The target was YhcF, a GntR-family DNA-binding transcriptional regulator from Eubacteriales; the sequence used may represent one domain of the protein. The site lay in its N-terminal half, where a loop and the start of a helix near the terminus adjoin two further helices and the loop connecting them.

Target sequence: MIKFNESTPIYMQMIQKIKADIVAGKLKGGEKMLSVREFSESFKVNPNTVQRVFQELEREGITYSQRGIGTFIVDSDELLNQLKNTQAQKYAKRFVDEMTELGMSKEEISKYLIKVLGE

Starting minibinder, 92 residues: QSEYEGLSPEEREKLEEIQEKIEEIDEMLEEIEKEGPTEEALEEAEKKVEEATKLLKKEFTKEKAEYAYNDLSEFKAMVNMLKKEYEELKSQ

The two are predicted to dock like this:
Amino acid sequence: MIKFNESTPIYMQMIQKIKADIVAGKLKGGEKMLSVREFSESFKVNPNTVQRVFQELEREGITYSQRGIGTFIVDSDELLNQLKNTQAQKYAKRFVDEMTELGMSKEEISKYLIKVLGE
Amino acid sequence: QSEYEGLSPEEREKLEEIQEKIEEIDEMLEEIEKEGPTEEALEEAEKKVEEATKLLKKEFTKEKAEYAYNDLSEFKAMVNMLKKEYEELKSQ
């Protein structure tokens, strides 16, 4: 079960989780999303919250709906690349922030990054 | 709903009371989004969330009322976000 933090609305956290799953290949382009009910039961959240998630995903062009059939992930290499770049920037920012909090200089952070890449 | 499974009749009645409060808050937030926030509307929503949360925590653990806990956490976060945005707009 996903543990939601209390500082950010749950629907925003669900959107970020879905975007991360698309980038990781856990959700593929053209794949049918779980229904509102299935998501509600899976995440223990009100269906209204799930409906807001789907509305926002569709507004962003990440999903589309076919009436009477379901909601599907857009199958687009351009979308996937955009989501991947956004997530990579988020991870890089987090990495730099955490290393800076340890007192690392930009040069030291770069050296650690190069070291990890060589492993 | 699966949330009511395993609850006594007394516990179900209390959870239904909490669900009614959750529905009220949901309607308040929907109205705020539709009509735009006011300080009064946001303070009333915050008060209702706090009251419902206090009652929920008094009567149920998270494991027994997971949907309600998540709903009230969602509402609290939404109210706080809206209050912050409202205060920023006022200060400009």
């Amino acid at each position: 079960m996903i543990k939601f933090n209390e500082s950010t609305p749950i629907y925003m956290q669900m959107i970020q989780k879905i975007k991360a799953d698309i980038v990781a290949g856990k959700l593929k382009g053209g794949e049918k999303m779980l229904s509102v009910r299935e998501f509600s039961e899976s995440f223990k959240v009100n269906p209204n919250t799930v409906q807001r998630v789907f509305q926002e995903l569709e507004r962003e062009g990440i999903t589309y709906s076919q009436r009477g059939i379901g909601t599907f992930i857009v199958d687009s290499d351009e979308l996937l690349n955009q989501l991947k770049n956004t997530q990579a920037q988020k991870y890089a920012k987090r990495f730099v922030d955490e290393m800076t909090e340890l007192g690392m200089s930009k040069e030291e952070i770069s050296k650690y990054l190069i070291k990890v890449l060589g492993e | 709903q699966s949330e009511y499974e395993g609850l006594s009749p007394e516990e179900r009645e209390k959870l239904e009371e909490i669900q009614e409060k959750i529905e009220e808050i949901d309607e308040m937030l929907e109205e705020i989004e539709k009509e735009g926030p006011t300080e009064e509307a946001l303070e009333e929503a915050e008060k209702k969330v706090e009251e419902a949360t206090k009652l929920l925590k008094k009567e149920f653990t998270k494991e027994k009322a997971e949907y309600a806990y998540n709903d009230l956490s969602e509402f609290k976060a939404m109210v706080n976000m809206l209050k912050k945005e409202y205060e920023e707009l006022k200060s400009q």

All structures and outcomes described here were computed by a predictive model, and none was measured in an assay. Each design was made from, and compared with, the best design up to that point, called the parent. The first parent was the starting minibinder, which the model could not place on the target with confidence.

## Design 1: Asp71 to Glu

Binder Asp71, in helix 3, was mutated to Glu, lengthening the acidic side chain by a methylene group. Without a reliable pose, the aspartate had no assignable contacts. The design underperformed in silico. Its placement was also uncertain, so contacts could not explain the loss.

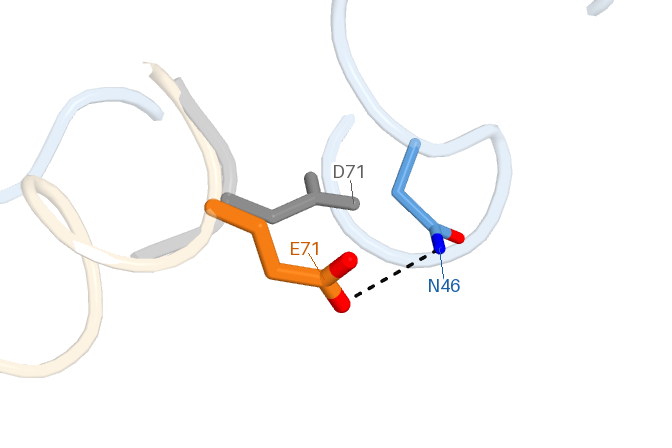
Asp71 to Glu is shown near target Asn46, with the old side chain in gray, the new one in orange and the target in blue. These views use one predicted model apiece and draw its polar contacts as dashes; the text counts only contacts that most of the models share.

## Design 2: Ala77 to Pro

The mutation Ala77 to Pro altered another position in binder helix 3 whose partners were undefined. The result was a predicted loss, again without a settled pose. Proline lacks a backbone amide hydrogen and may have disturbed the helix.

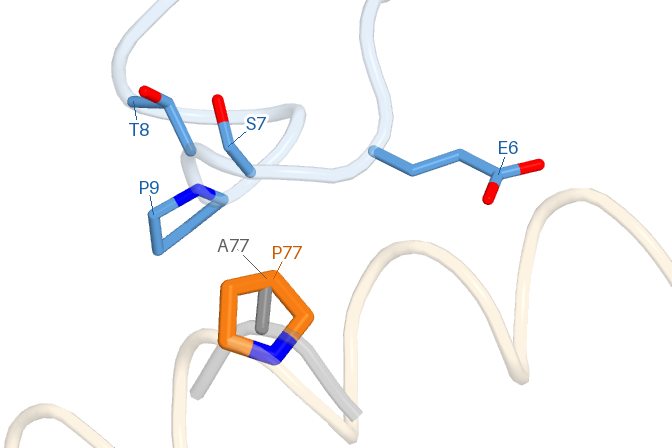
Ala77 to Pro is shown with target Glu6, Ser7, Thr8 and Pro9.

## Design 3: Positions 74, 77 and 81

Glu74 to Asn, Ala77 to His and Met81 to Tyr removed a charge and added rings along one face of binder helix 3, where no contacts had been established. By the model, this design was less likely to bind. No dependable complex emerged, and the effects of the mutations could not be separated.

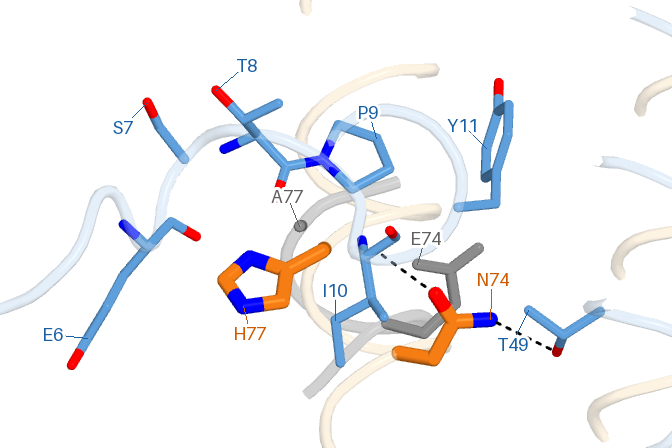
Ala77 to His and Glu74 to Asn are shown with target Glu6 through Tyr11 and Thr49.

## Design 4: Glu66 to Trp

Glu66 to Trp replaced an acid of unknown role in binder helix 3 with a large aromatic group. This design underperformed the parent in silico. The added nonpolar surface did not resolve the pose, and the cause of the loss was unclear.

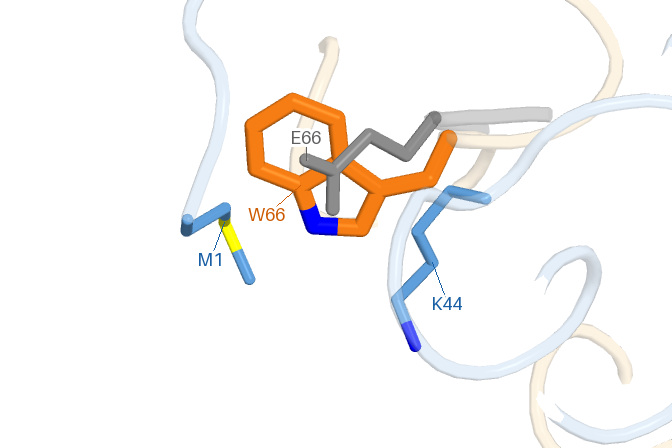
Glu66 to Trp is shown with target Met1 and Lys44.

## Design 5: Met78 to Glu

Met78 to Glu introduced a charge at a nonpolar position in binder helix 3 that had no defined partner. A predicted loss followed. Removing hydrophobic surface may have contributed, although the complex was too uncertain to confirm this.

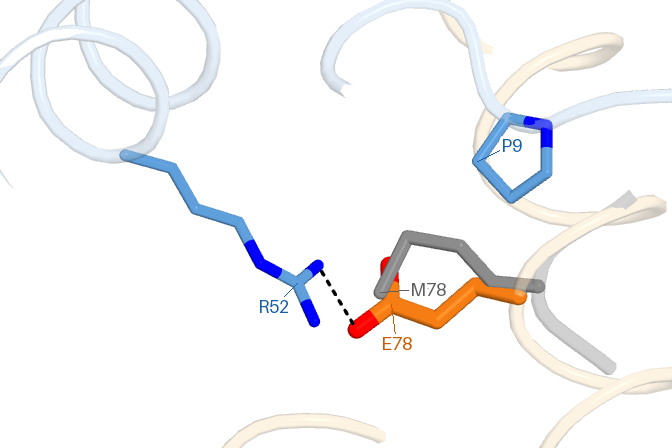
Met78 to Glu is shown with target Pro9 and Arg52.

## Design 6: Ser2 to Glu

Ser2, in the binder's N-terminal loop and without assigned contacts, was mutated to Glu. The prediction was essentially unchanged, and the pose remained unresolved. The mutation was not retained.

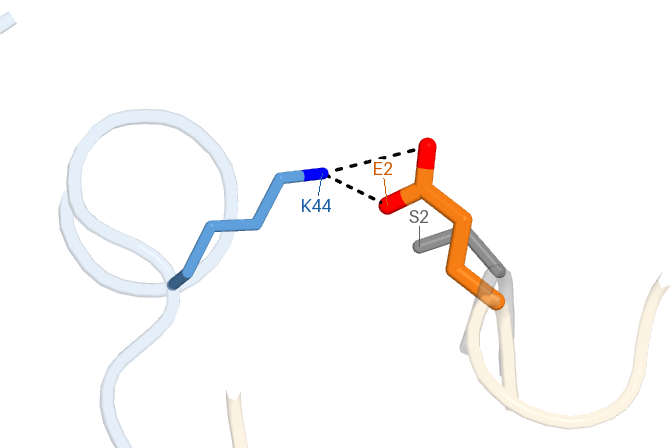
Ser2 to Glu is shown with target Lys44.

## Design 7: Positions 2, 33 and 71

This design combined Ser2 to Gly in the binder's N-terminal loop, Glu33 to Gln in helix 1 and Asp71 to Gln in helix 3. None of the original residues had known partners. The model rated the combination less likely to bind and offered no reliable structure to show which mutation was responsible.

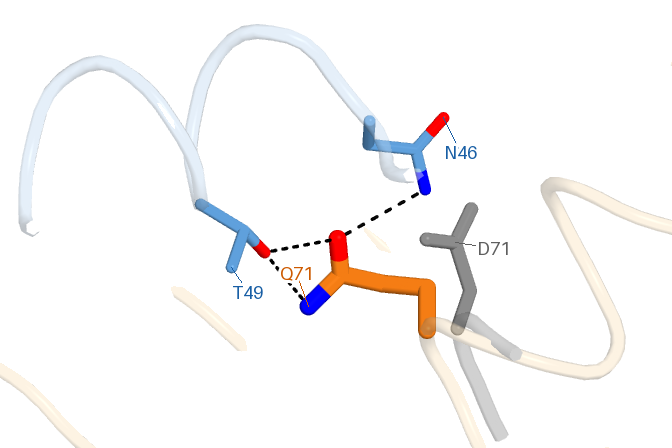
Asp71 to Gln is shown with target Asn46 and Thr49.

## Design 8: Positions 66, 74 and 78

Glu66 to Ala, Glu74 to Leu and Met78 to Val made helix 3 of the still unplaced binder less acidic. The outcome was a predicted loss, with no trustworthy contacts to account for it. The starting sequence remained the parent.

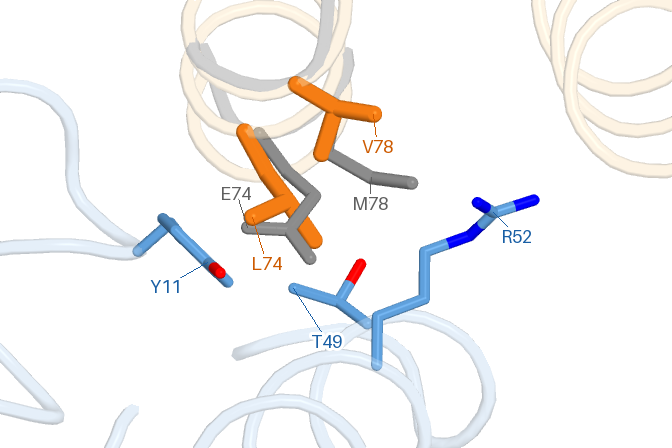
Glu74 to Leu and Met78 to Val are shown with target Tyr11, Thr49 and Arg52, with the old binder superimposed on the new pose.

## Design 9: Glu74 to Gln

Glu74 to Gln exchanged a carboxylate in binder helix 3, whose contacts were undefined, for an amide of nearly the same size. The predicted gain was large, and this design became the parent.

The binder now adopted a well-defined pose. Gln74 lay against target Pro9 and Ile10 and formed hydrogen bonds to the backbone of Ile10 and Tyr11 and to Thr49, bridging both segments of the site. An amide can both donate and accept hydrogen bonds, whereas a carboxylate only accepts them and is costlier to remove from water. These differences probably made glutamine the better fit.

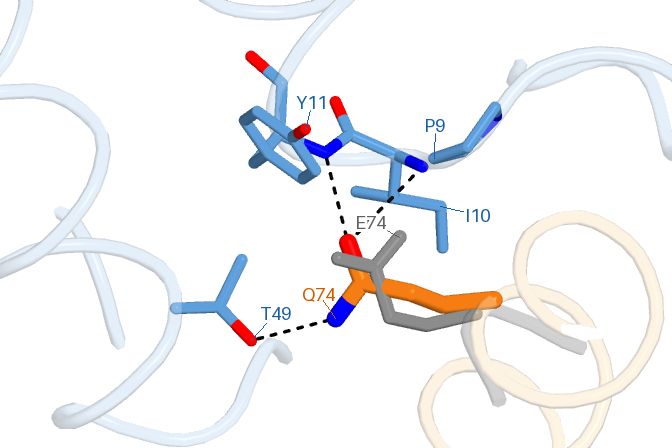
Glu74 to Gln is shown with target Pro9, Ile10, Tyr11 and Thr49.

## Design 10: Positions 3, 26 and 67

The binder mutations were Glu3 to Gln in the N-terminal loop, Asp26 to Trp in helix 1 and Tyr67 to Phe in helix 3. In the parent, Glu3 had no persistent contact, Asp26 grazed target Asn48, and Tyr67 rested on target Lys44 and Val45. The design outperformed its parent in silico, and all three mutations were carried forward.

Trp26 packed against target Asn48 and Thr49, while Phe67 kept the tyrosine's partners and added target Glu41. Gln3 still had no consistent partner, but neighboring Ser2 gained a hydrogen bond to target Glu41. Broader packing by the aromatic rings was a plausible explanation, although no mutation could be credited individually.

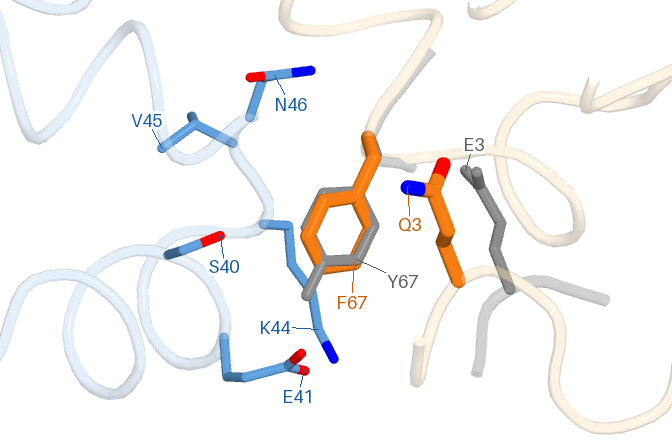
Tyr67 to Phe and Glu3 to Gln are shown with target Ser40, Glu41, Lys44, Val45 and Asn46.

## Design 11: Asp71 to Glu

Asp71 to Glu was tested again, now in a parent where the binder's aspartate lay against target Asn46 and hydrogen-bonded to its backbone. By the model, the new design was more likely to bind, and it became the parent.

Glu71 preserved those interactions and added a hydrogen bond to target Thr49, probably through its longer reach. Elsewhere, binder Gln3 gained a hydrogen bond to target Asn46, and binder Trp26 extended its packing to target Arg52. The same mutation had been a predicted loss in design 1, suggesting that its benefit depended on the interface established by the intervening mutations.

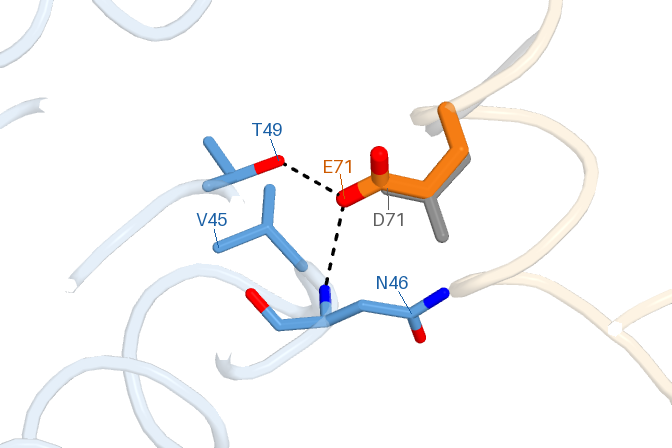
Asp71 to Glu is shown with target Val45, Asn46 and Thr49.

## Design 12: Phe67 to Val

Binder Phe67, whose ring covered target Glu41, Lys44 and Val45, was mutated to the smaller Val. The design performed about as well as the parent in silico and was not adopted.

Val67 packed against target Lys44, Val45 and Asn46. Both the packing with target Glu41 and the hydrogen bond from binder Ser2 to that residue were lost. A compact hydrophobic group therefore appeared sufficient here, and those Glu41 interactions seemed dispensable or replaceable.

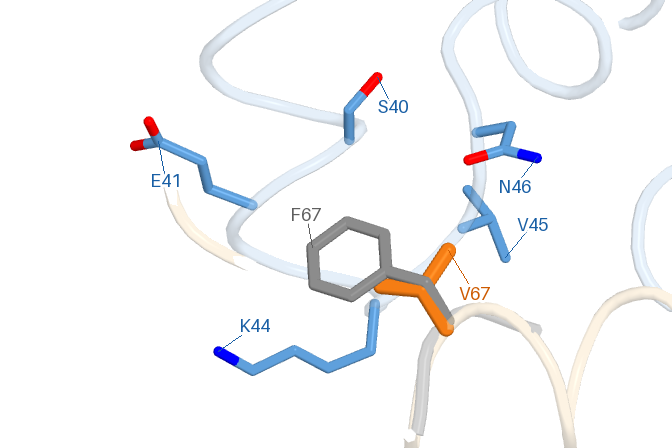
Phe67 to Val is shown with target Ser40, Glu41, Lys44, Val45 and Asn46.

## Design 13: Phe67 to Ser

Phe67 to Ser put a small polar group in place of the same binder ring over target Glu41, Lys44 and Val45. This produced a large predicted loss.

Ser67 only brushed target Lys44, Val45 and Asn46, and binder Gln3 lost its hydrogen bond to Asn46. Because Tyr, Phe and Val had all packed here, the position probably required enough nonpolar surface to cover Val45 and the aliphatic part of Lys44.

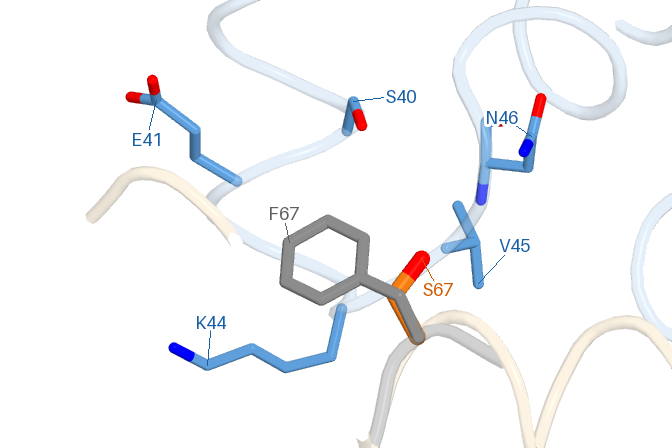
Phe67 to Ser is shown with target Ser40, Glu41, Lys44, Val45 and Asn46.

## Design 14: Gln1 to Arg

Gln1 to Arg added a positive charge to the binder's first residue, which made marginal contact with target Glu41. There was no appreciable predicted gain or loss, and the parent was kept. Arg1 made only glancing contact with target Arg37 and Glu41, perhaps because the chain end was too mobile to hold a salt bridge.

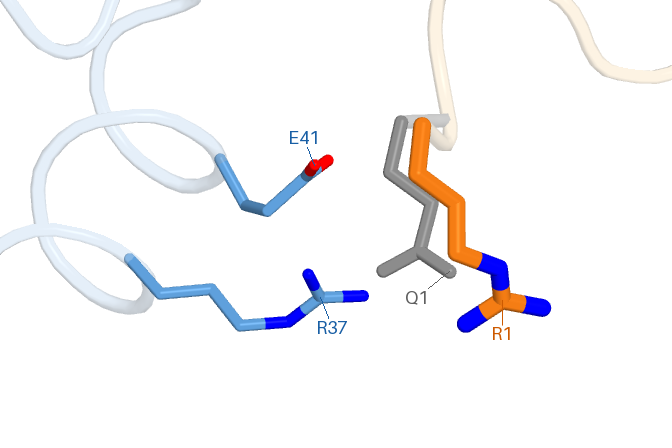
Gln1 to Arg is shown with target Arg37 and Glu41.

## Design 15: Positions 26, 71 and 74

Trp26 to Asn, Glu71 to Leu and Gln74 to Leu were introduced into the binder together. Trp26 had covered target Asn48, Thr49 and Arg52. Glu71 had hydrogen-bonded to the target backbone at Asn46, Gln74 to that at Ile10 and Tyr11, and both to Thr49. The model found the design far less likely to bind and could no longer place it reliably.

Leucine side chains cannot form hydrogen bonds, and asparagine offers much less surface than tryptophan. Either deficit could have contributed, but this design did not distinguish between them.

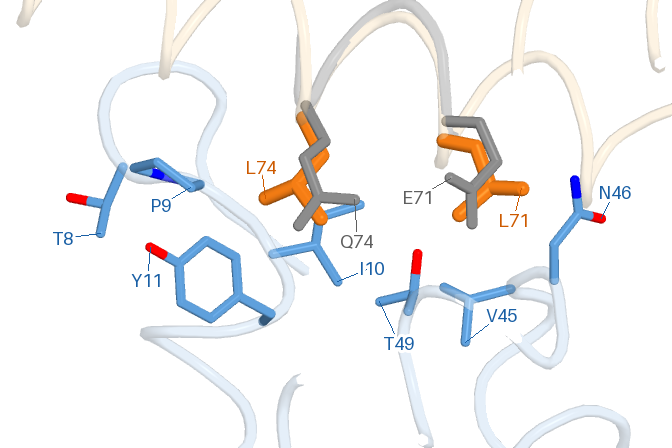
Gln74 to Leu and Glu71 to Leu are superimposed on the parent's pose, with target Thr8 through Tyr11, Val45, Asn46 and Thr49.

## Design 16: Met78 to Ala

Met78 to Ala shortened a side chain in binder helix 3 that lay against target Pro9 and Tyr11. The design underperformed in silico. Ala78 still met Pro9 but no longer reached Tyr11, suggesting that methionine's length supplied useful hydrophobic packing.

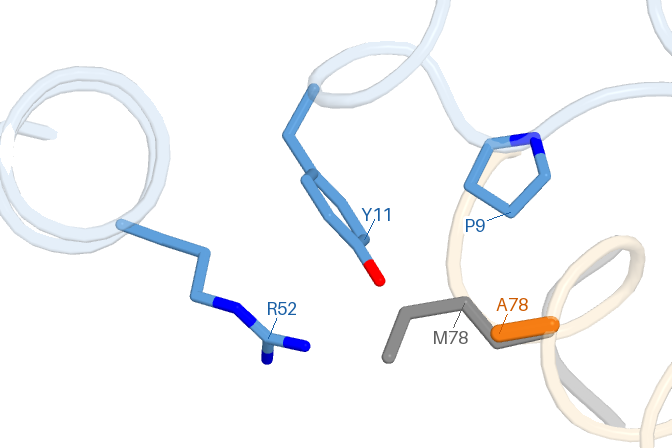
Met78 to Ala is shown with target Pro9, Tyr11 and Arg52.

## Design 17: Gln74 to Glu

Gln74 to Glu restored the binder's original acid where the amide had engaged target Pro9, Ile10, Tyr11 and Thr49. The predicted loss was large, and the pose became uncertain again. The other retained mutations did not compensate, supporting the inference that the neutral amide anchored the modelled interface.

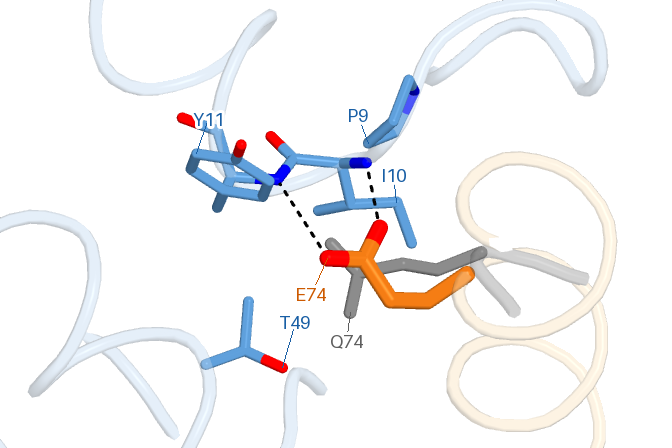
Gln74 to Glu is shown with target Pro9, Ile10, Tyr11 and Thr49.

## Design 18: Glu23 to Lys

Glu23 to Lys reversed the charge of a residue in binder helix 1 that lightly touched target Asn48. By the model, binding was about equally likely, so the parent was retained. Lys23 made no lasting contact with the target, consistent with a peripheral position where charge mattered little.

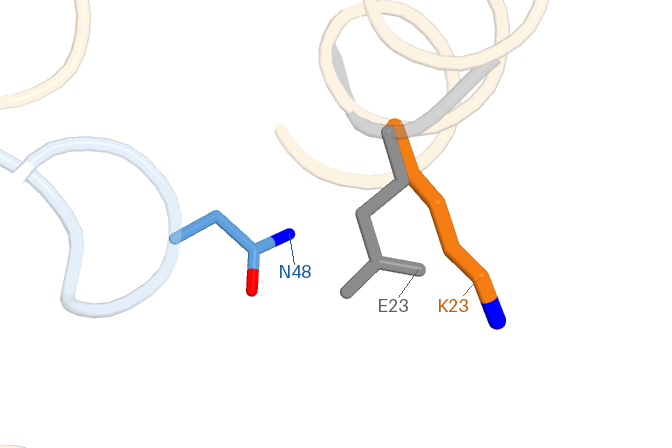
Glu23 to Lys is shown with target Asn48.

## Final design and interface preferences

Design 11 was the best overall and far outperformed the starting minibinder in silico, with a confidently predicted interface. It carried Glu3 to Gln, Asp26 to Trp, Tyr67 to Phe, Asp71 to Glu and Glu74 to Gln.

Final sequence: QSQYEGLSPEEREKLEEIQEKIEEIWEMLEEIEKEGPTEEALEEAEKKVEEATKLLKKEFTKEKAEFAYNELSQFKAMVNMLKKEYEELKSQ

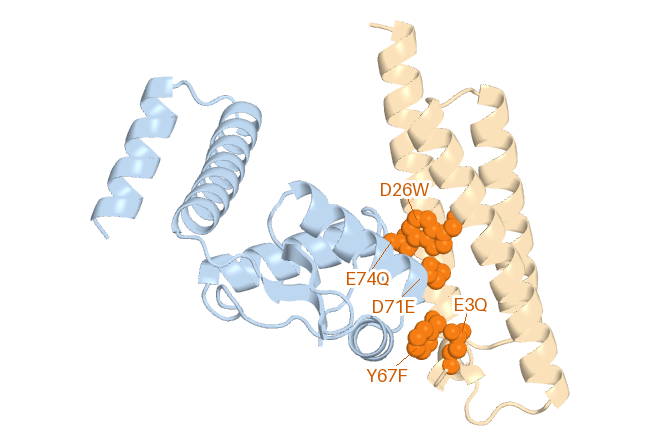
The whole final complex is shown with the target in pale blue, the binder in pale orange and the side chains that differ from the start as orange spheres.

Binder helix 3 carried most of the modelled interface. Alongside positions 67, 71, 74 and 78, its Glu66 rested on target Lys44, and its Asn70 met target Ile10 and hydrogen-bonded to the Lys44 backbone. Binder Ala77 lay against target Thr8 and Pro9, and binder Met81 against target Pro9 and Met12. From helix 1, Gln19 hydrogen-bonded to target Asn46, and Glu33 formed a salt bridge with target Arg52.

Above all, the predictions favored glutamine at binder position 74, linking the target backbone at Ile10 and Tyr11 to Thr49. Once the pose was established, they preferred glutamate to aspartate at 71, where it reached both target Asn46 and Thr49. Around this polar center, they favored a hydrophobic side chain such as Phe or Val at 67 and a long nonpolar one such as Met at 78. Tryptophan at 26 packed broadly, although its contribution was never isolated, and charge changes at 1, 2 and 23 made little difference. The predictions weighed against proline at 77 in the starting binder, against shortening Met78 to Ala, and most strongly against serine at 67 or glutamate at 74.